Student: The surface this nanobody covers, on a bacterial DUF1579 domain-containing protein, combines strands rich in hydrophobic side chains with more polar loops.

The target sequence is MTKNENTSSMHMSRPQPDPALSRLEKLVGTWELKGRTLNSKEDNISGWSTFEWLPGEFFLQIRGEITFKGVRSQSVEIISYDPTSQAFPSNVYSDMSGNVLPYEWDVQGNIVTHWTKGAKYTGTLSEDGNTLDGGWRPDEGAEVTDGAAYDATMTRVQDRK

The starting nanobody is EVQLVESGGGLVQPGGSLTLSCAASGFTFSDSVMAWYRQAPGKKRELVAYIKPSGSPHYMDSVKGRFTISRDNAKNSVYLQMNSLRAEDTAVYYCAKVDFGSPSLGPGFSIYWGQGTLVTVSS

In silico complex, binder last:
Amino acid sequence: MTKNENTSSMHMSRPQPDPALSRLEKLVGTWELKGRTLNSKEDNISGWSTFEWLPGEFFLQIRGEITFKGVRSQSVEIISYDPTSQAFPSNVYSDMSGNVLPYEWDVQGNIVTHWTKGAKYTGTLSEDGNTLDGGWRPDEGAEVTDGAAYDATMTRVQDRK
Amino acid sequence: EVQLVESGGGLVQPGGSLTLSCAASGFTFSDSVMAWYRQAPGKKRELVAYIKPSGSPHYMDSVKGRFTISRDNAKNSVYLQMNSLRAEDTAVYYCAKVDFGSPSLGPGFSIYWGQGTLVTVSS
């Protein structure tokens, strides 16, 4: 019985991340963000973010910081996959309020979309994977406030240590 | 509808003090970042100070140590105490409500502005 194939193969399979999550791999790393509102001739938005798999790779964490008009916000975002909608819902936890902010993502080829109630981001990842160019726009009919529409470029950065 | 009404501006001599007030309505004040900006003639509007819902303040270097931002969530009000005023503090001061979304890809921003209140520092 010690040669029992069942005994030697009793290694239990662990649940595996949905293969769709591999579409997010292109975003993994650290990025510097620079941007501008559509009414500005110079950059007035800056920041950085780090996209990193949590242990088990079921969830992608985004930690980042953004500054606009001198006000700085820091947050963590957790992205998951929902096979029913075939999209990537996420929750944002910010130092600007105690409210959990629901967002959604999709990544198809080099096209990255990211949205919440009232606004949508669309961006294009460069073929070398080092630049993401895009912008935020209010939904049709949404209130237009100062800062609601802007363009931004994220540039992949190298770790120093 | 977001409404921000500033008051307390006026003429003051160098070295003097002034308190600005901003009464807010139309949103959950206790959940919001509130800020004071200023705009001198011919200059861009610039941040002076902001205060998080927790009461944690942040100041630009030019006003640190002279200005104090505070909030009273029971009165839906934010204040700017300005001490040791200088001629370069002359500006229209604006109360602002600042909303940020996710910082991961630079989400939508919304800034709602008050009407402004003039502060003149002059002999």
């Amino acid at each position: 019985m010690t040669k029992n194939e069942n005994t030697s193969s009793m290694h239990m399979s662990r649940p595996q991340p949905d293969p769709a999550l591999s579409r997010l791999e292109k975003l993994v790393g650290t990025w510097e963000l620079k941007g501008r509102t559509l009414n500005s001739k110079e950059d007035n938005i800056s920041g950085w973010s780090t996209f990193e798999w949590l242990p088990g790779e079921f969830f992608l964490q985004i930690r980042g910081e953004i500054t606009f008009k001198g006000v700085r916000s820091q947050s963590v975002e957790i992205i998951s996959y929902d096979p029913t909608s075939q999209a990537f819902p996420s929750n944002v936890y910010s130092d600007m309020s105690g409210n959990v902010l629901p967002y959604e993502w999709d990544v198809q080829g080099n096209i990255v979309t990211h949205w919440t109630k009232g606004a949508k981001y669309t961006g294009t990842l460069s073929e070398d994977g080092n630049t993401l160019d895009g912008g935020w726009r209010p939904d049709e009919g949404a209130e237009v406030t100062d800062g609601a529409a802007y363009d931004a470029t994220m540039t992949r950065v190298q770790d120093r240590k | 509808e977001v409404q921000l009404v500033e008051s307390g501006g006026g003429l003051v001599q160098p070295g003097g003090s002034l308190t600005l007030s901003c009464a807010a309505s139309g949103f959950t004040f206790s959940d919001s970042v509130m800020a004071w900006y200023r705009q001198a003639p011919g200059k861009k509007r610039e941040l002076v100070a902001y205060i998080k819902p927790s009461g944690s303040p942040h100041y630009m270097d030019s006003v640190k140590g002279r200005f104090t931002i505070s909030r009273d969530n029971a009165k839906n009000s934010v204040y700017l105490q300005m001490n040791s005023l200088r001629a370069e503090d002359t500006a229209v001061y604006y109360c602002a409500k600042v909303d940020f979304g996710s910082p991961s890809l630079g989400p939508g921003f919304s800034i709602y502005w008050g009407q402004g209140t003039l502060v003149t520092v002059s002999s």

Tutor: All structures and binding effects here come from computation, not measurement. Numbering runs sequentially along each chain, without an antibody scheme. Replacements are always in the binder, and each variant is compared with the parent sequence, the best design so far.

Student: The first variant combines D31K, V33F, F100H and G108W. Binder Asp31 and Gly108 only graze the target, Val33 touches target Met96, and Phe100 lies against target Ile66, Phe68, Val71, Ser73 and Met96. Which direction does binding move?

Tutor: Downward, in the prediction. Phe33 and Trp108 add contacts, but His100 keeps only target Met96, and binder Lys52 loses its salt bridge to target Asp95. Reduced hydrophobic burial may contribute, though no replacement is isolated.

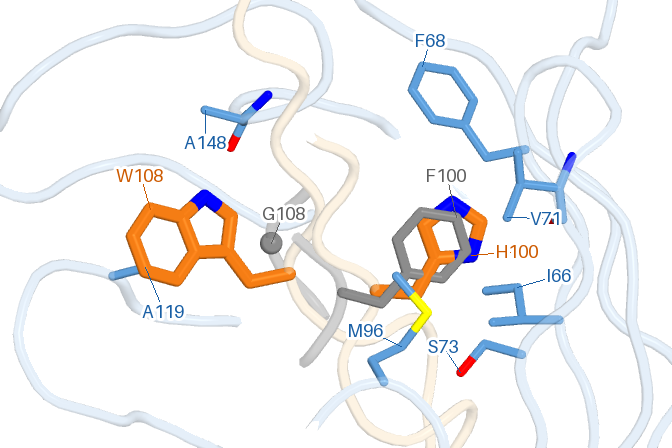
F100H and G108W are shown with old side chains gray, new ones orange, and target residues, including Phe68, Met96 and Ala119, blue. Each close-up shows one of several predicted models, with close polar atoms joined by dashes; the text goes by what most predictions agree on, which may be fewer bonds.

Student: Next come V98L, F100M, P103M and Y112R. Val98 touches target Val71, Phe100 the patch just described, Pro103 target Gly64 and Ser75, and Tyr112 target Glu143 and Thr145. Is binding up, down or flat?

Tutor: Flat, as modelled. Met100 keeps only target Val71 and Met96, while Met103 reaches target Ile66 and Ser73, and Arg112 forms a salt bridge with Glu143. Gains and losses may cancel.

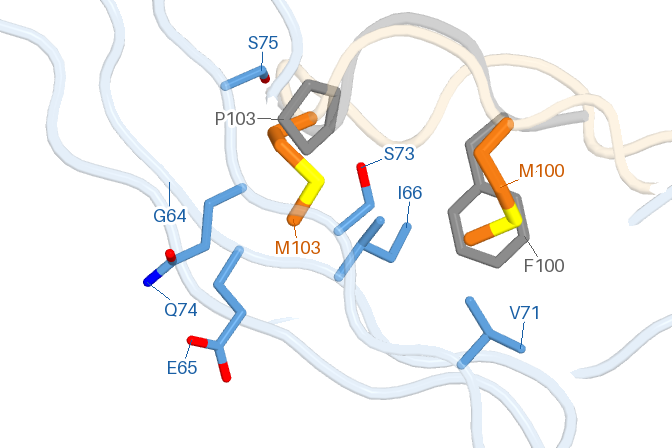
P103M and F100M appear with target Ile66, Val71, Ser73 and Ser75.

Student: Binder Ile111 rests against target Phe68 and Lys69 and shares a backbone hydrogen bond with target Asp146. Is I111D expected to keep, gain or lose binding?

Tutor: It is likely to lose binding. Asp111 forms a salt bridge with Lys69, but the Phe68 contact and backbone bond disappear. The charge pair probably cannot repay those losses and the cost of stripping water from a carboxylate.

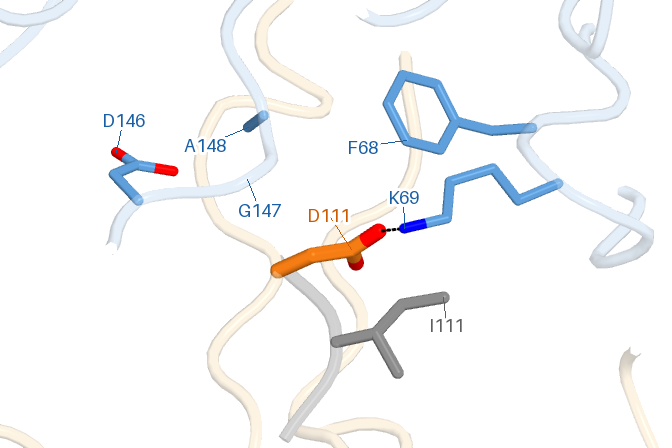
I111D is shown beside target Phe68, Lys69 and Asp146.

Student: Binder Phe109 touches target Ile45, Ile66, Phe68, Gly147 and Tyr150, with backbone bonds to Gly147 and Ala148. How would you describe the impact of F109I?

Tutor: Negligible, most likely. Ile109 gives up Ile66 and the bond to Gly147 but keeps the rest, suggesting that a smaller hydrophobic side chain can stand in for the ring.

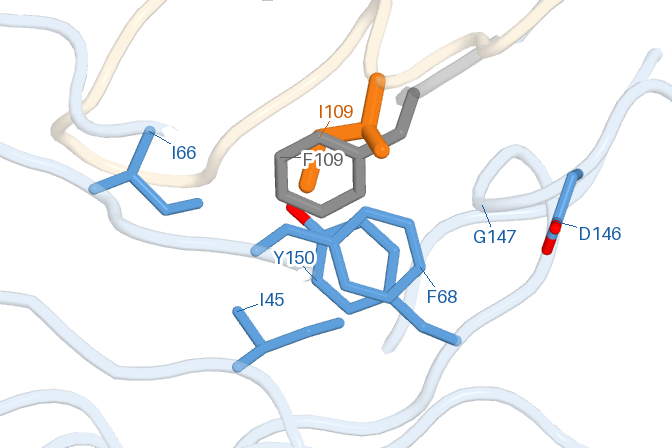
F109I appears among target Ile45, Ile66, Phe68 and Tyr150.

Student: The backbone of binder Gly106 hydrogen-bonds to target Trp136 and Tyr150. Is the G106D variant a stronger binder than the parent sequence?

Tutor: No, it is predicted to be equivalent. Asp106 keeps both bonds and leans against Trp136. Because those bonds use the backbone, a small side chain may make little difference.

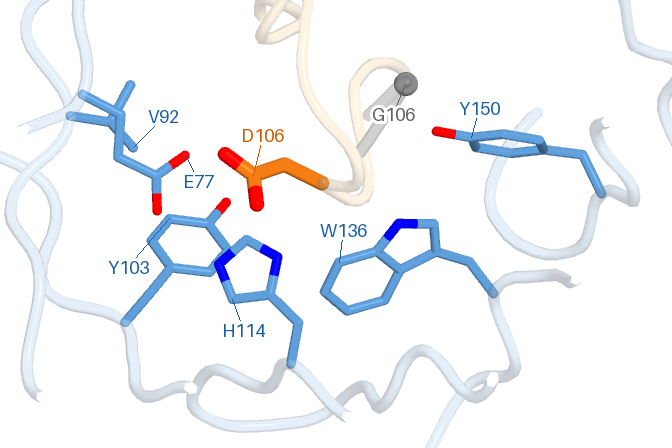
G106D is shown near target Trp136 and Tyr150, with the old binder laid onto the new pose.

Student: Binder Lys52 pairs with target Asp95, Pro107 contacts target Tyr103, Trp136 and Tyr150, Gly108 skims the surface, and Ile111 meets target Phe68 and Lys69. Is binding worse or better with K52Y, P107M, G108M and I111R?

Tutor: Far worse, by prediction. No reliable placement of the binder emerges, so there are no new contacts to interpret. Arginine near target Lys69 could be repelled, but any of the replacements might be responsible.

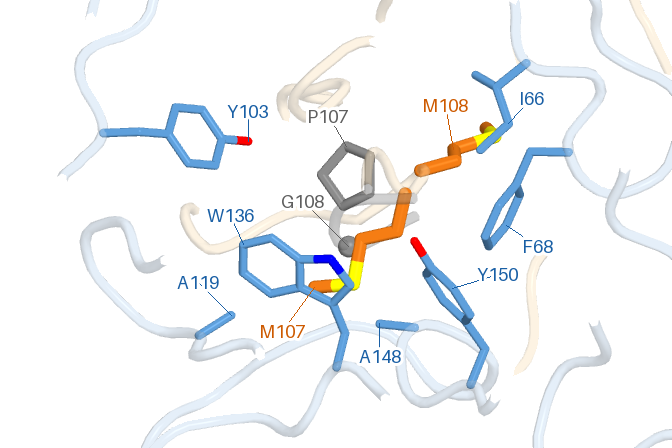
P107M and G108M appear with target Tyr103, Trp136 and Tyr150.

Student: Binder Leu105 sits among target Trp105, Tyr121, Leu132 and Met154, and Phe109 lies by target Phe68 and Tyr150. Which way does binding move with L105F and F109I?

Tutor: Nowhere; computed binding stays about level. Phe105 additionally reaches target Phe51, His114 and Trp136, while position 109 loses its backbone bonds. The pocket seems to accept a ring, with no net benefit in this pairing.

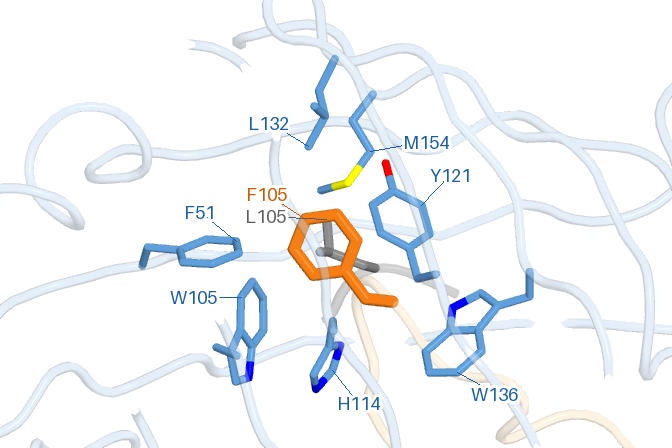
L105F is shown among target Phe51, Trp105, Tyr121 and Trp136.

Student: Binder Asp31 brushes target Met96, Ser97 and Asn99, and Tyr50 rests on target Val71. Up, down or flat with D31N and Y50R?

Tutor: Sharply down, the prediction says, and the bound arrangement is too uncertain to read. A charge beside hydrophobic Val71 is a plausible cause, although Y50R is not separated from D31N.

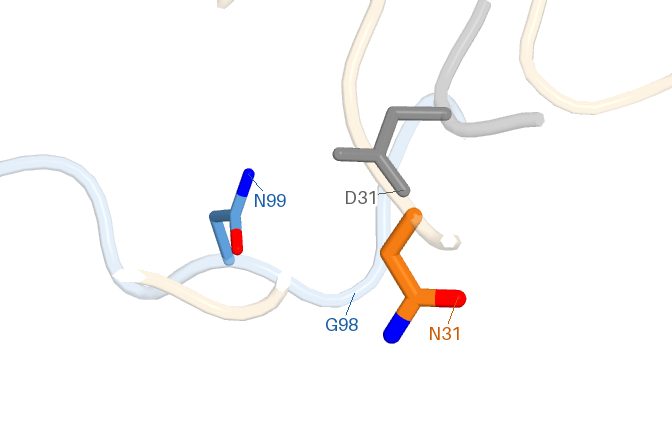
D31N appears beside target Gly98 and Asn99.

Student: Binder Pro103 touches target Gly64 and Ser75, and Pro107 lies against target Tyr103 and Trp136. Should the variant with P103A and P107D keep, gain or lose binding?

Tutor: It is expected to gain binding, and it becomes the parent sequence. Ala103 fits against target Gly64, Glu65 and Ile66, with a backbone hydrogen bond to Ser75, and Asp107 hydrogen-bonds to target Tyr103. Replacing proline frees a backbone NH and relaxes the loop, which may allow these bonds. The credit belongs to the pair.

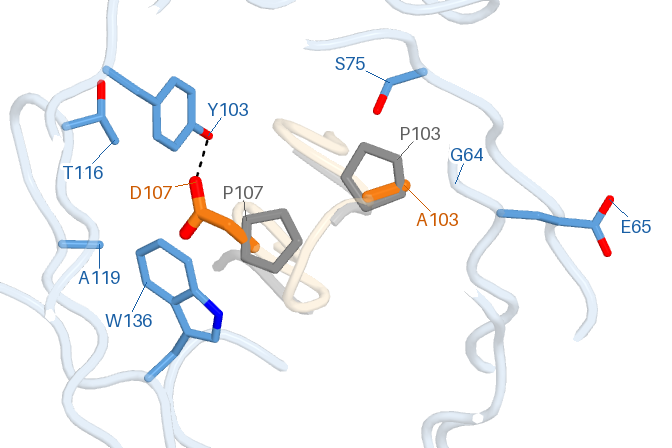
P103A and P107D are shown with target Gly64, Ser75, Tyr103 and Trp136.

Student: Binder Val33 touches target Met96. What impact does V33A have on binding?

Tutor: Next to none is predicted. Ala33 still reaches Met96, so the larger side chain seems dispensable, even though a few contacts in the binder's long CDR3 loop lapse.

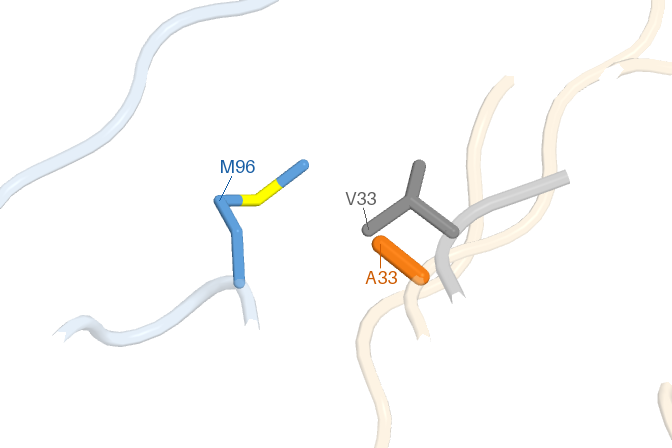
V33A appears next to target Met96.

Student: In this parent sequence, Phe109 still touches target Ile45, Ile66, Phe68, Gly147 and Tyr150, but lacks its backbone bonds. Does F109I make a stronger binder here?

Tutor: Yes, stronger as modelled, and it is carried forward. Ile109 shifts to target Ile66, Thr67, Phe68, Val71, Arg72 and Ser73. Binder Phe100 leaves Val71 and Ser73 for target Ser94, Ser97 and Leu101. Since the same replacement is neutral in the starting design, Ala103 and Asp107 probably permit this rearrangement.

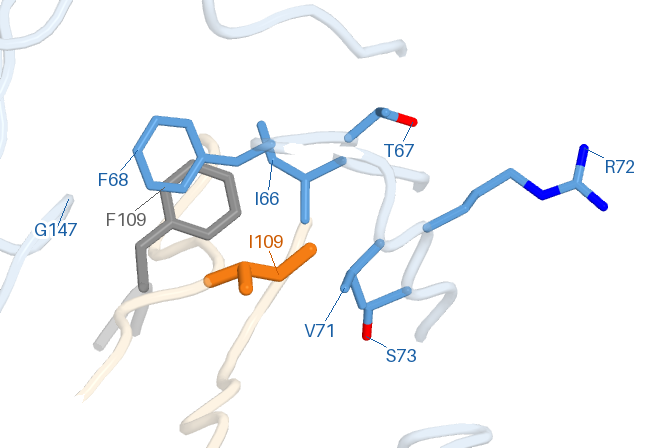
F109I is shown with target Ile66, Phe68, Val71 and Ser73.

Student: Binder Gly108 now just grazes target Ile66. Is binding worse or better with G108P?

Tutor: Worse, according to the prediction. Pro108 gains target Tyr103, Ala119 and Trp136, but binder Phe100 loses target Ser94, and binder Lys52 loses target Met96. The contacts do not clearly explain the result; proline may strain this version of the loop.

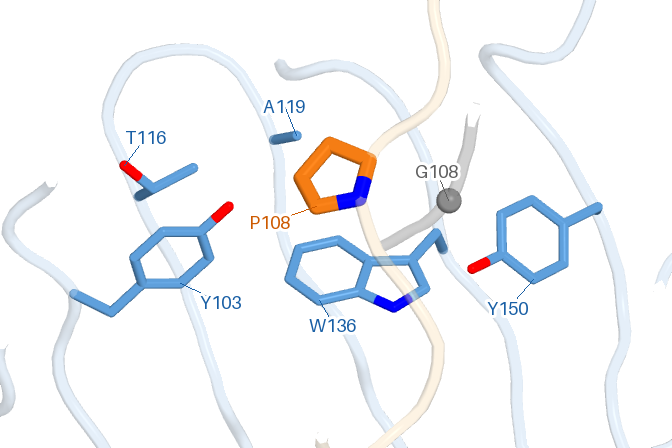
G108P appears near target Tyr103, Ala119 and Trp136, with the old binder laid onto the new pose.

Student: Consider F100M, A103G, L105V and D107P. Phe100 lies by target Met96 and Leu101, Ala103 bonds to target Ser75, Leu105 occupies the pocket at target Trp105, and Asp107 bonds to target Tyr103. Where does binding go?

Tutor: Downward, as computed. Gly103 has no lasting contact, Val105 lacks the backbone bond to target Trp136, and Pro107 loses Tyr103. Met100 moves onto target Ile66, which binder Ile109 leaves. Together they seem to undo the loop's improved fit.

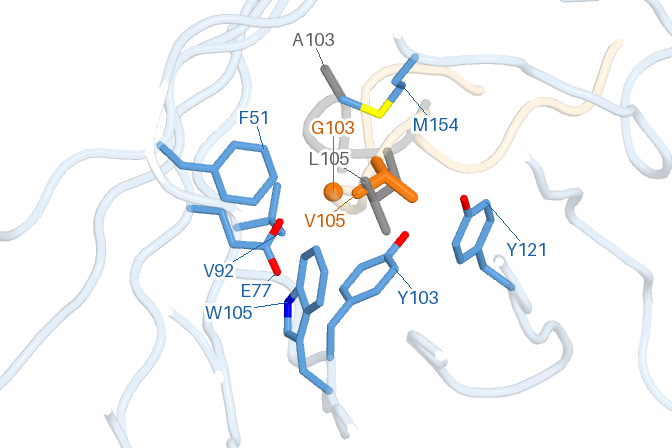
L105V and A103G are shown with target Tyr103, Trp105, Tyr121 and Met154.

Student: Now take D99G, L105M, G108P and S110A. Asp99 has no stable contact, Leu105 fills that pocket, Gly108 skims target Ile66, and Ser110 hydrogen-bonds to target Thr145. Up, down or flat?

Tutor: Predicted binding goes up, making this the parent sequence. Met105 keeps the pocket and adds packing against target Trp136. Pro108 meets target Trp136, Ala148 and Tyr150, Ala110 retains only Ala148, and Gly99 still has no steady partner. Because G108P alone is unfavorable, its companions evidently matter. Perhaps Gly99 supplies flexibility that accommodates the proline.

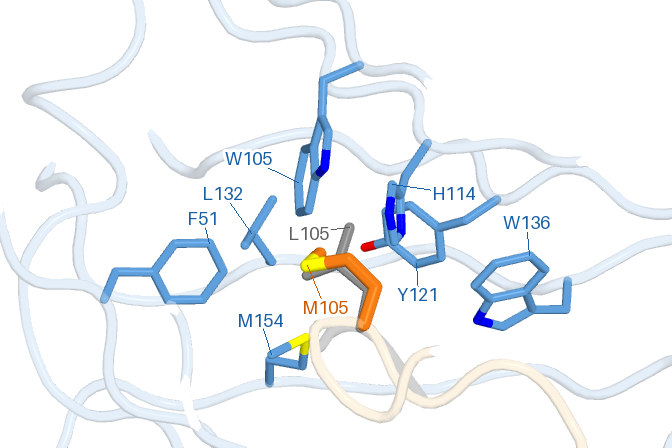
L105M appears among target Trp105, His114, Tyr121, Trp136 and Met154.

Student: Binder Tyr50 touches target Val71 and Met96, and Ile109 lies along target Ile66, Phe68 and Val71. How would you describe the impact of Y50R with I109F?

Tutor: Strongly negative, most likely, with no trustworthy model of the complex. Both variants containing Y50R fare this way, which casts suspicion on the arginine, but this one also reverses a favorable replacement.

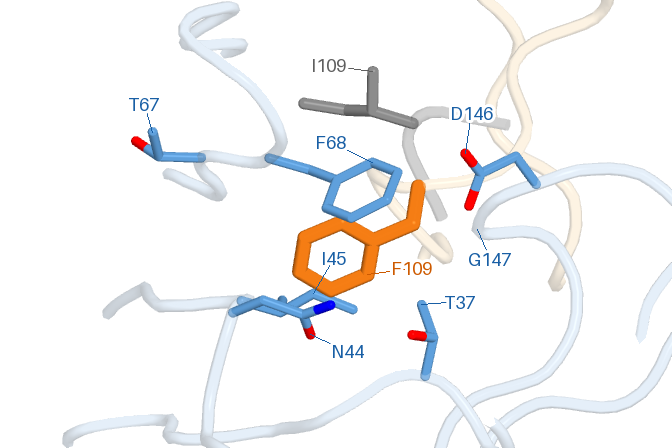
I109F is shown near target Ile45, Thr67 and Phe68, with the variant laid onto the earlier design's pose.

Student: Binder Gly106 bonds through its backbone to target Trp136 and Tyr150, and Tyr112 rests on target Glu143 and Thr145. Do G106W and Y112Q give a stronger binder than the parent sequence?

Tutor: No, a far weaker one is predicted. Trp106 enters the pocket lined by target Trp105, Tyr121 and Met154 and loses the Tyr150 bond, while Gln112 hydrogen-bonds to Glu143. Binder Met105 now reaches target Leu33, suggesting that the bulky ring displaces it and distorts the loop, though Y112Q may contribute.

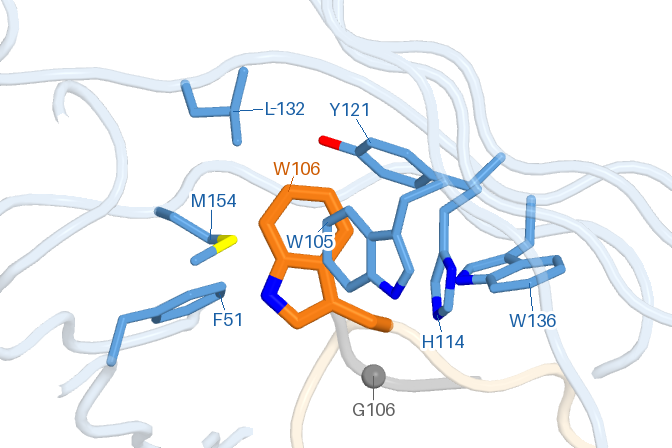
G106W appears among target Phe51, Trp105, His114 and Trp136.

Student: Which design comes out best overall?

Tutor: The one carrying D99G, P103A, L105M, P107D, G108P, F109I and S110A. It is predicted to bind far better than the start, with a confidently modelled interface.

Its sequence is EVQLVESGGGLVQPGGSLTLSCAASGFTFSDSVMAWYRQAPGKKRELVAYIKPSGSPHYMDSVKGRFTISRDNAKNSVYLQMNSLRAEDTAVYYCAKVGFGSASMGDPIAIYWGQGTLVTVSS

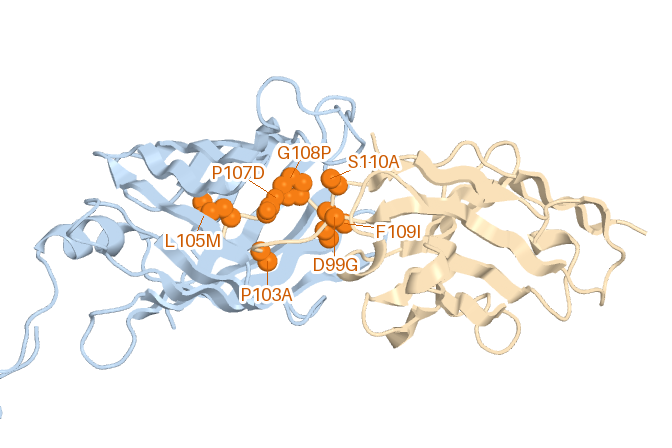
The whole final complex shows the target in pale blue, the binder in pale orange, and side chains that differ from the start as orange spheres.

Student: So what does this target want from a binder?

Tutor: The predictions favor a CDR3 that lays hydrophobic side chains across the strands: Phe100 by target Met96 and Leu101, methionine or a similar residue at 105 in the aromatic pocket, and Ile109 and Ile111 around target Phe68. Small residues between them supply hydrogen bonds, from Ser102 and Ser104 to target Glu77, Ala103 to target Ser75, Gly106 to target Trp136 and Tyr150, and Asp107 to target Tyr103. Outside that loop, binder Tyr50 covers target Val71, while binder Tyr37 and Trp113 meet target Lys69.

They disfavor aspartate at binder position 111 and, judging only from combined replacements, arginine at 50 and tryptophan at 106. Ile109 and Pro108 are favored only in suitable company, so the fit of the whole loop appears to matter more than extra contacts at any one position.